Shaping a minibinder against a C40 family peptidase

The starting design is a helical minibinder of 94 residues, set against a C40 family peptidase from the Burkholderia cepacia complex. All structures and binding outcomes here are model predictions, not measurements.

Target sequence: MDEQIGDESSLSSESNTPIAVESTLERLRSEALRLIGVHYRYGGTTPQTGFDCSGLVLYVLHHTTTLYVGRTAASMATEGRRVQRAELRVGDLVFFNTRGKVYSHVGIYLGGGQFIHSPSAGGRVRVEDLDDAYWHARYSGARRLIL

Starting binder: QESYAGRSPAEIIRAILGAESGAERAAIARSAIDDISDEALAQLFEDLADAIEMPLTREQLRDTERNQLEVLRERGGSAEDLDALRRFFRSLMQ

Predicted complex (target, then binder):
Amino acid sequence: MDEQIGDESSLSSESNTPIAVESTLERLRSEALRLIGVHYRYGGTTPQTGFDCSGLVLYVLHHTTTLYVGRTAASMATEGRRVQRAELRVGDLVFFNTRGKVYSHVGIYLGGGQFIHSPSAGGRVRVEDLDDAYWHARYSGARRLIL
Amino acid sequence: QESYAGRSPAEIIRAILGAESGAERAAIARSAIDDISDEALAQLFEDLADAIEMPLTREQLRDTERNQLEVLRERGGSAEDLDALRRFFRSLMQ
């Protein structure tokens, strides 16, 4: 009887266990890395058109999760919960001040102090370090989306 | 303190190129943003300021230029505007 009914973890298919979350975050990292070299496009949301900063985030989340987020970096900065720099994990959104406004640019944390983004300057999706002087000076915080 | 309201992209870029230091050039680009209501054009001038301040490779500068020429064309940029933008990126690649 008990073995045929399945355990509570089977029956809670809508909840995300730690193992399921980690597997999703690994797919998220892999999907983001596949997009290195895709050109920047203002308003872009697909590899074929190119990406702006939040368009890259939308695309990666759409293809690896069921999450919905807003279209802009500023709206994404209100999603999920705040994360301290020391507690970053793969999949956290990292935000920067690039226009004199906090949360004007967004990327995806990849672990090891690195993030991936689609910056207008430089023209292509690339990985950079949070400790690079330019990005460190502009760091505005991070958000963890609730999977 | 100069207002850039009503000036074309070419006029603003010429003001940037006429300044003597990278810091002055970046300041002009960022000041111009305050007078620009079109978000794509505002992003263009933010990118010019960033390209002055960020140590971009030649390939990254070419990619930035290509993307911003496309934006400017889509926003009705004149031939003079496009030529000014090309001159800006050429100045950074020397």

The binder presents helices 3 and 4 and the loop between them. On helix 3, Glu46 rests against target Arg99, Asp47 and Asp50 hydrogen-bond to target Ser120 and Tyr134, and Glu53 forms a salt bridge with target Arg138. From the loop, Met54 and Leu56 lie against target Ala121. On helix 4, Asp63 pairs with target Arg124, Thr64 and Asn67 hydrogen-bond to the target backbone, and Glu70 and Glu74 pair with target Arg41.

Mutations are always in the binder. Each mutant is built on and compared with the reference, the best design so far.

The first mutant changes Glu46 to Arg and Glu70 to Asp, and predicted affinity is essentially unchanged. Arg46 still lies against target Arg99, although the charges are now alike, and the shorter Asp70 loses the salt bridge to target Arg41. Both changes look unfavorable, so the contacts do not explain the tolerance, though Glu74 remains available to pair with Arg41. Neither mutation is kept.

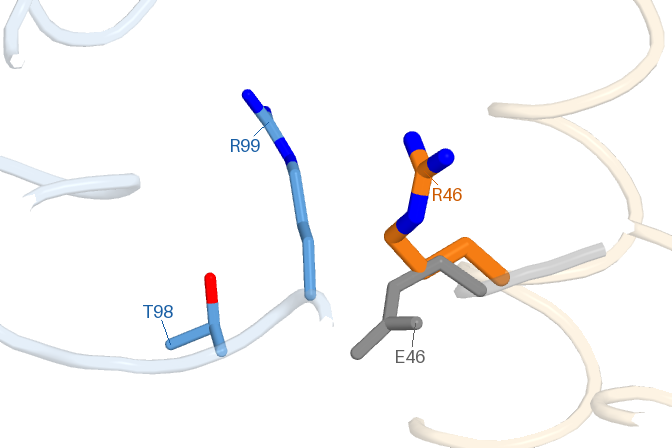
Glu46 to Arg near target Thr98 and Arg99, with the old side chain gray, the new one orange and target residues blue. Only one of the repeated predictions is pictured each time, with dashes for its possible hydrogen bonds; only those that persist from model to model count as bonds in the text.

With Met93 to Ala, in helix 5, the design is predicted to bind about as well as before. Neither side chain has a lasting contact with the target. Elsewhere, Glu46 gains a hydrogen bond to the backbone of target Arg99 and Asn67 loses one to target Gly123, so individual bonds can come and go with little net effect. The reference stays.

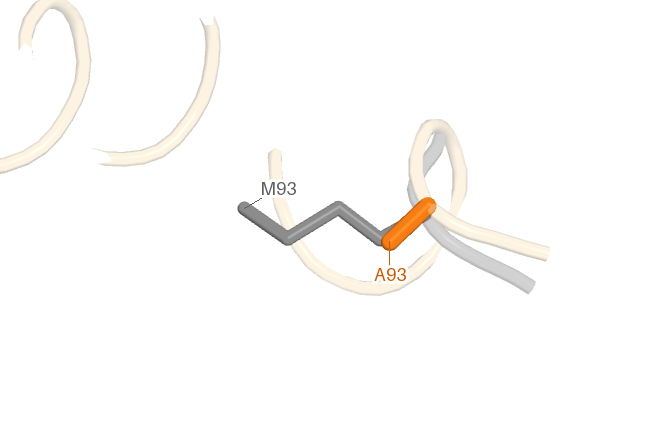
Met93 to Ala, with no target residue near enough to draw.

Next come Gln43 to Leu and Asp63 to Phe, which together are expected to reduce affinity. Gln43, on helix 3, only grazes target Tyr40, Arg99 and Ser120, whereas Asp63 packs against target Arg124 and pairs with its charge. Phenylalanine is bulkier and cannot form that salt bridge. The model cannot place this mutant reliably, and it is dropped.

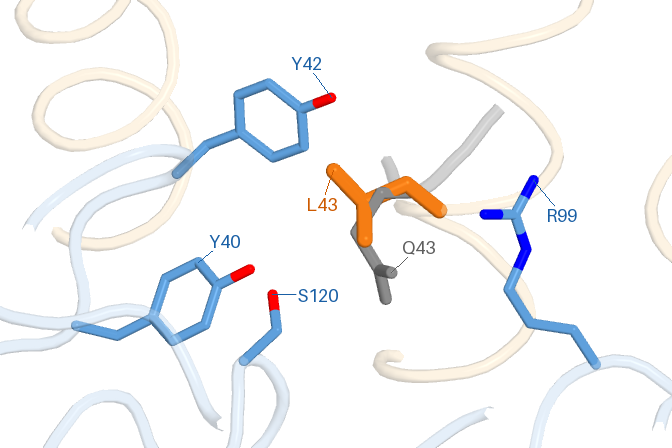
Gln43 to Leu, overlaid on the earlier pose among target Tyr40, Tyr42, Arg99 and Ser120.

Gln43 to Leu on its own leaves predicted affinity about level. Leucine settles against the ring of target Tyr42, while Glu46 gains a hydrogen bond to target Thr98 and Asn67 loses its bond to target Gly123. Leucine is not kept, but its tolerance points to Asp63 to Phe as the likely cause of the previous loss.

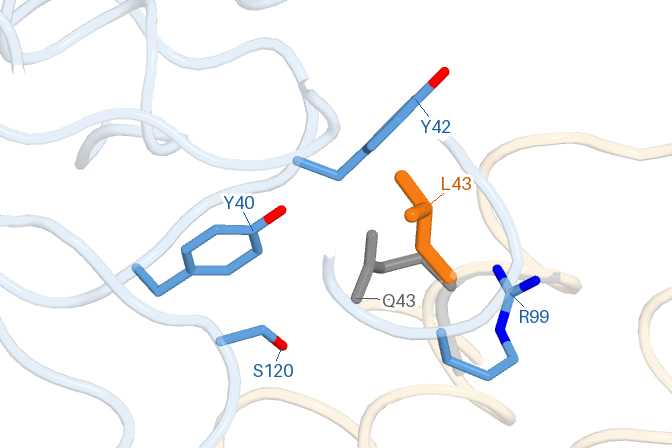
Gln43 to Leu alone, with target Tyr40, Tyr42, Arg99 and Ser120.

When Ser37 goes to Pro and Val71 to Gln, predicted affinity increases. Position 37, in the loop before helix 3, stays clear of the target with either residue. Val71 on helix 4 also has no steady contact, but the longer glutamine just reaches target Arg41 and Tyr42. Proline may stiffen the loop and glutamine may extend the interface, but their shares cannot be separated. This mutant becomes the reference.

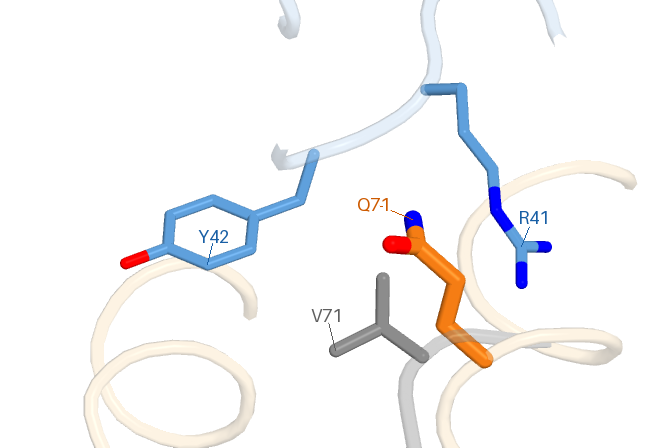
Val71 to Gln beside target Arg41 and Tyr42.

Glu53 to Asp makes no real difference to predicted affinity. In this reference Glu53 only brushes target Arg138, and aspartate, one carbon shorter, has no lasting contact. There is apparently little to lose, and Glu53 stays.

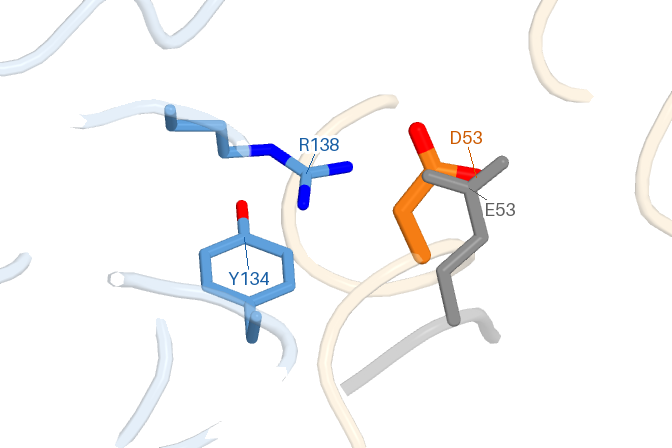
Glu53 to Asp near target Tyr134 and Arg138.

For Asp47 to Ser, predicted affinity is much higher. Aspartate both packs against target Ser120 and hydrogen-bonds to it, while serine keeps only the packing. Nearby, Gln43 now packs against target Tyr40 and forms a hydrogen bond with it. One reading is that a small, neutral residue lets helix 3 seat better and avoids the cost of partly burying a charge. Giving up a hydrogen bond can evidently be worthwhile, and Ser47 is carried forward.

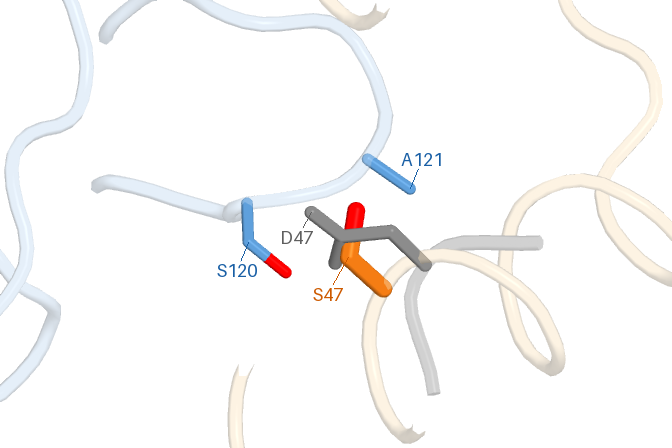
Asp47 to Ser facing target Ser120 and Ala121.

The mutant with Asp34 to Tyr and Glu39 to Ile is far less likely to bind, by the model. Asp34, in helix 2, has no steady contact with the target, but Glu39 on helix 3 forms a salt bridge with target Arg99 in this reference. No dependable pose emerges for the mutant. Losing that bridge is a plausible cause, although the tyrosine may contribute, and both mutations are discarded.

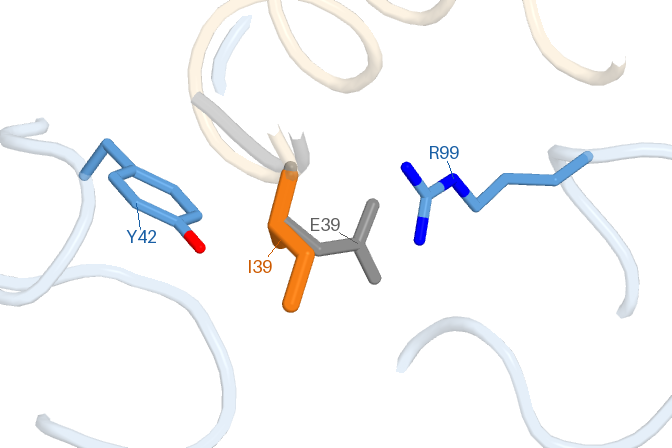
Glu39 to Ile, superimposed on the earlier pose near target Tyr42 and Arg99.

Met54 to Asn sharply decreases predicted affinity. Methionine reaches from the binder's loop to pack against target Ala121, Tyr134 and Trp135, a largely nonpolar patch that suits a long, flexible, hydrophobic side chain. Asparagine is shorter and polar, so it probably cannot cover that surface, and the model finds no convincing placement for the binder. Met54 is retained.

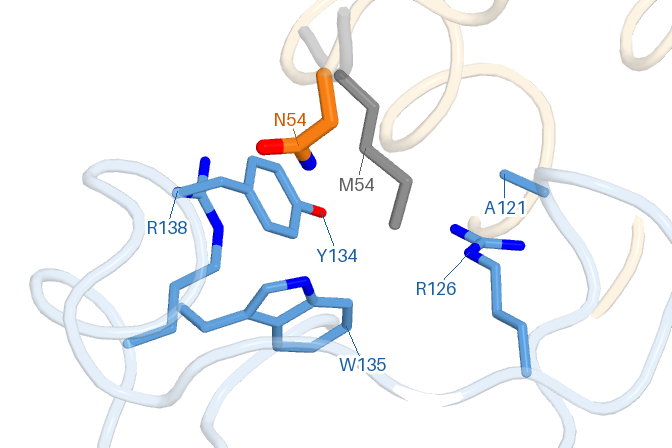
Met54 to Asn, shown on the earlier pose with target Ala121, Arg126, Tyr134, Trp135 and Arg138.

After Glu74 to Gln, the design is predicted to bind much worse. Glutamate forms a salt bridge from helix 4 to target Arg41, and glutamine hardly touches that arginine. The two side chains have almost the same shape, which strongly suggests that the negative charge is what matters. The reference keeps Glu74.

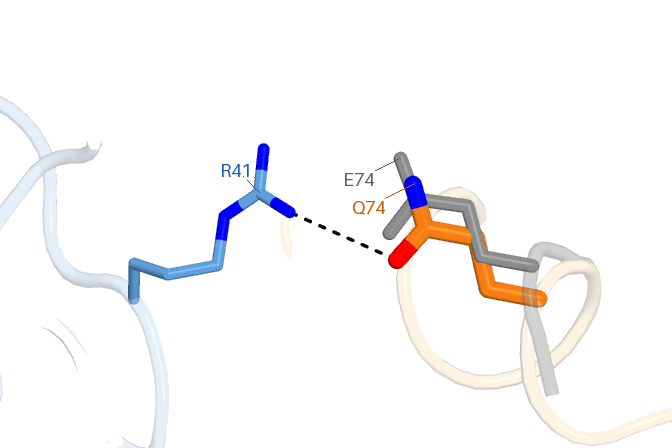
Glu74 to Gln next to target Arg41.

Combining Glu53 to Gln with Leu56 to His gives lower predicted affinity. Gln53 still packs against target Tyr134 but lacks the salt bridge that glutamate makes here with target Arg138. The more polar His56 gives up leucine's packing against target Ala121 and Gly122. The whole binder shifts: Glu39 and Ser47 gain contacts with target Tyr42 and Ala121, while Ala40, Gln43 and Glu46 lose contacts with target Tyr42, Tyr40 and Thr98. Either mutation could be responsible, and neither is kept.

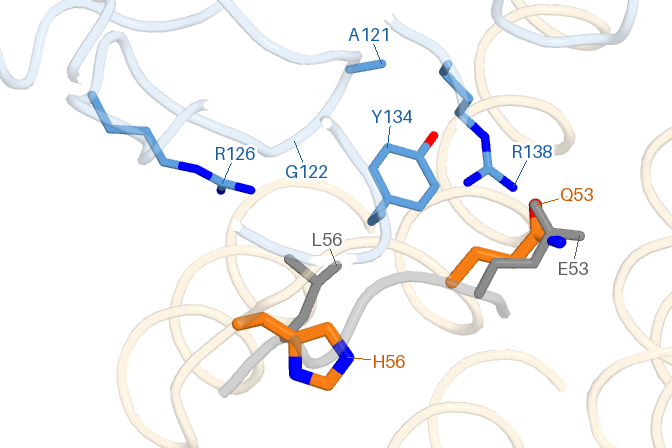
Glu53 to Gln and Leu56 to His, with target Ala121, Gly122, Arg126, Tyr134 and Arg138.

Gln43 to Arg together with Glu46 to Leu is expected to reduce affinity greatly. In the reference, Gln43 packs against target Tyr40 and Tyr42 and hydrogen-bonds to Tyr40, while Glu46 packs against target Thr98 and Arg99, with a hydrogen bond to the first and a salt bridge to the second. The mutant has no trustworthy pose. Adding a positive charge and removing a negative one near Arg99 may be the trouble, but arginine at 46 is tolerated in the first mutant, so the loss of Glu46 cannot simply be blamed. The reference stays.

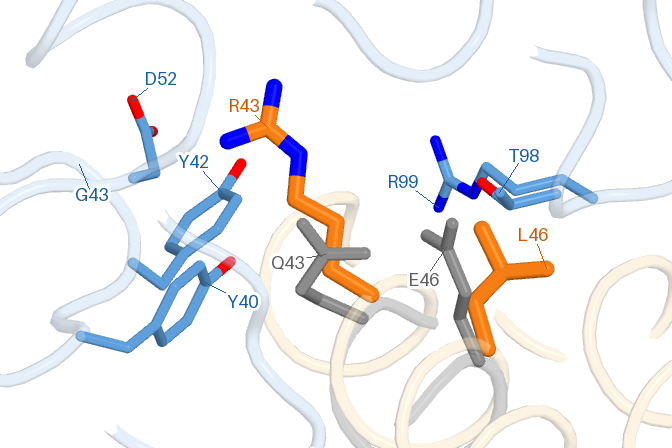
Gln43 to Arg and Glu46 to Leu, laid onto the earlier pose with target Tyr40, Tyr42, Gly43, Asp52, Thr98 and Arg99.

With Gln43 to Asp, the design is more likely to bind, by the model. Aspartate makes the same hydrogen bond to target Tyr40 and the same packing against both tyrosines, so the contacts alone do not explain the gain. A negative charge may suit this arginine-rich surface, which would fit the indifferent result for leucine and the poor one for the arginine-containing mutant. This design becomes the reference.

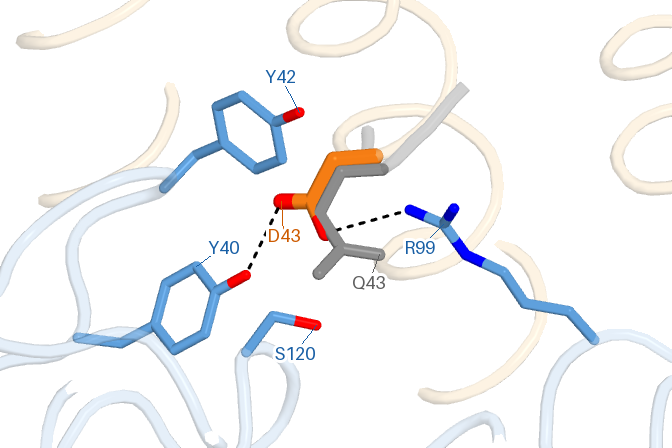
Gln43 to Asp among target Tyr40, Tyr42, Arg99 and Ser120.

Predicted affinity decreases when Ser47 goes to Gln and Gln71 to Glu. Ser47 only skims target Ser120 and Ala121 here, whereas the larger glutamine presses against target Tyr40 and Ser120. Gln71 packs against target Arg41 and hydrogen-bonds to the backbone of target Tyr42, but glutamate scarcely touches either, despite its complementary charge. Among other rearrangements, Asp43 loses its packing on target Tyr40, and Asp50 switches its hydrogen bond from target Tyr134 to Ser120. Crowding at 47 and lost contact at 71 are both plausible causes, and the mutant is set aside.

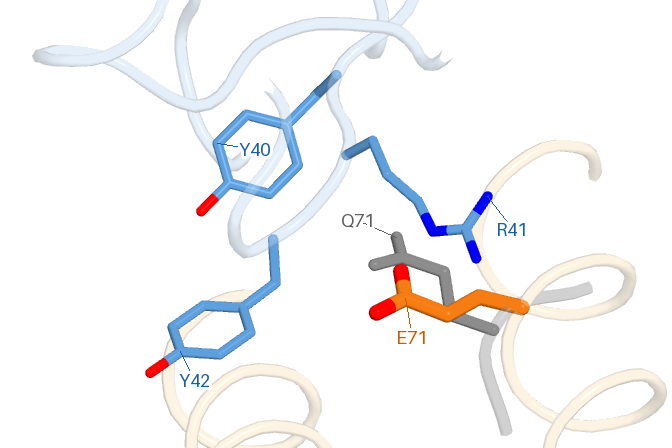
Gln71 to Glu beside target Tyr40, Arg41 and Tyr42.

Asp50 to Pro leaves the design far less likely to bind, by the model. Aspartate hydrogen-bonds to target Tyr134, and the mutant cannot be positioned with confidence. Proline removes that bond, and it also lacks the backbone amide hydrogen that a helix needs, so the loss may reflect a distorted helix 3 as much as a missing contact. Asp50 stays.

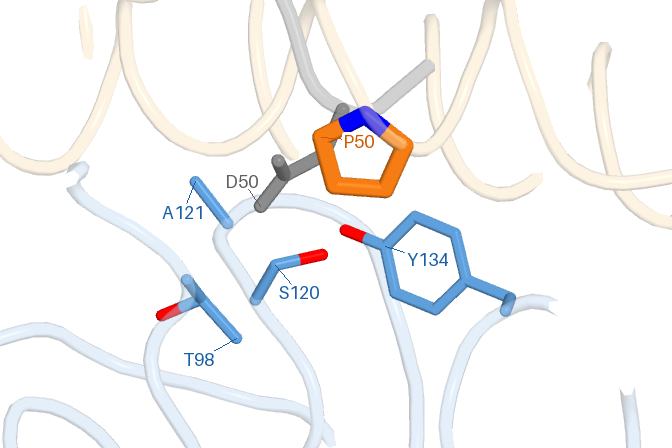
Asp50 to Pro, placed on the earlier pose near target Thr98, Ser120, Ala121 and Tyr134.

Glu53 to Asp, tried on the present reference, again leaves predicted affinity about the same. This time glutamate has a salt bridge to target Arg138, which aspartate trades for a faint touch on target Tyr134 and Arg138. That particular bridge seems dispensable, at least while the negative charge remains. The reference is unchanged.

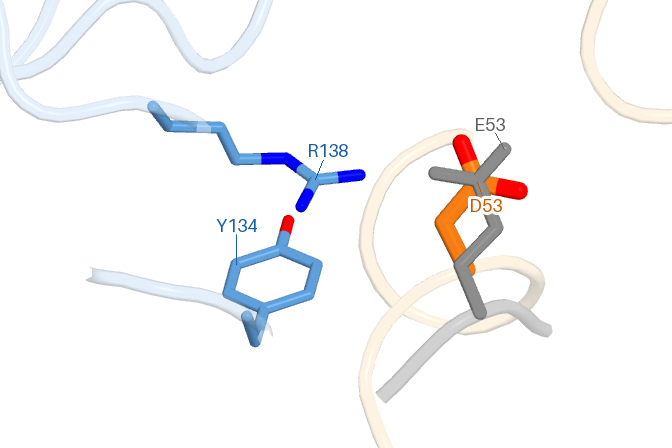
Glu53 to Asp in the later reference, with target Tyr134 and Arg138.

The best design overall carries Ser37 to Pro, Gln43 to Asp, Asp47 to Ser and Val71 to Gln. It is predicted to bind much better than the starting design, and the model is confident of its interface.

Final binder: QESYAGRSPAEIIRAILGAESGAERAAIARSAIDDIPDEALADLFESLADAIEMPLTREQLRDTERNQLEQLRERGGSAEDLDALRRFFRSLMQ

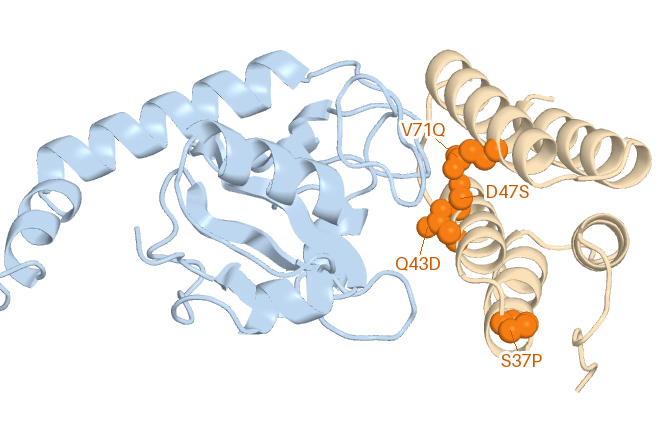
The whole final complex, with the target pale blue, the binder pale orange and side chains that differ from the start as orange spheres.

For this target, the predictions favor a binder with a hydrophobic anchor and well-placed acids. The clearest needs are a long nonpolar side chain such as methionine at binder position 54, against target Ala121, Tyr134 and Trp135, and a negative charge at 74, facing target Arg41. They also favor aspartate at 43 by target Tyr40 and Tyr42, a small neutral residue at 47 by target Ser120, and, less directly, an acid at 63 for target Arg124. Asp50 is worth keeping, though only proline is tried in its place. Support for Pro37, Glu39, Leu56 and Gln71 comes from paired mutations and is less certain, while 53 accepts either acid and 93 accepts alanine.

The changes to avoid, by these predictions, are a short polar residue at 54, a neutralized 74, proline at 50, and probably an aromatic ring at 63 or added positive charge around 43. Acids are not favored everywhere, and more contacts are not always better: the largest predicted gain comes from removing an aspartate and its hydrogen bond at position 47.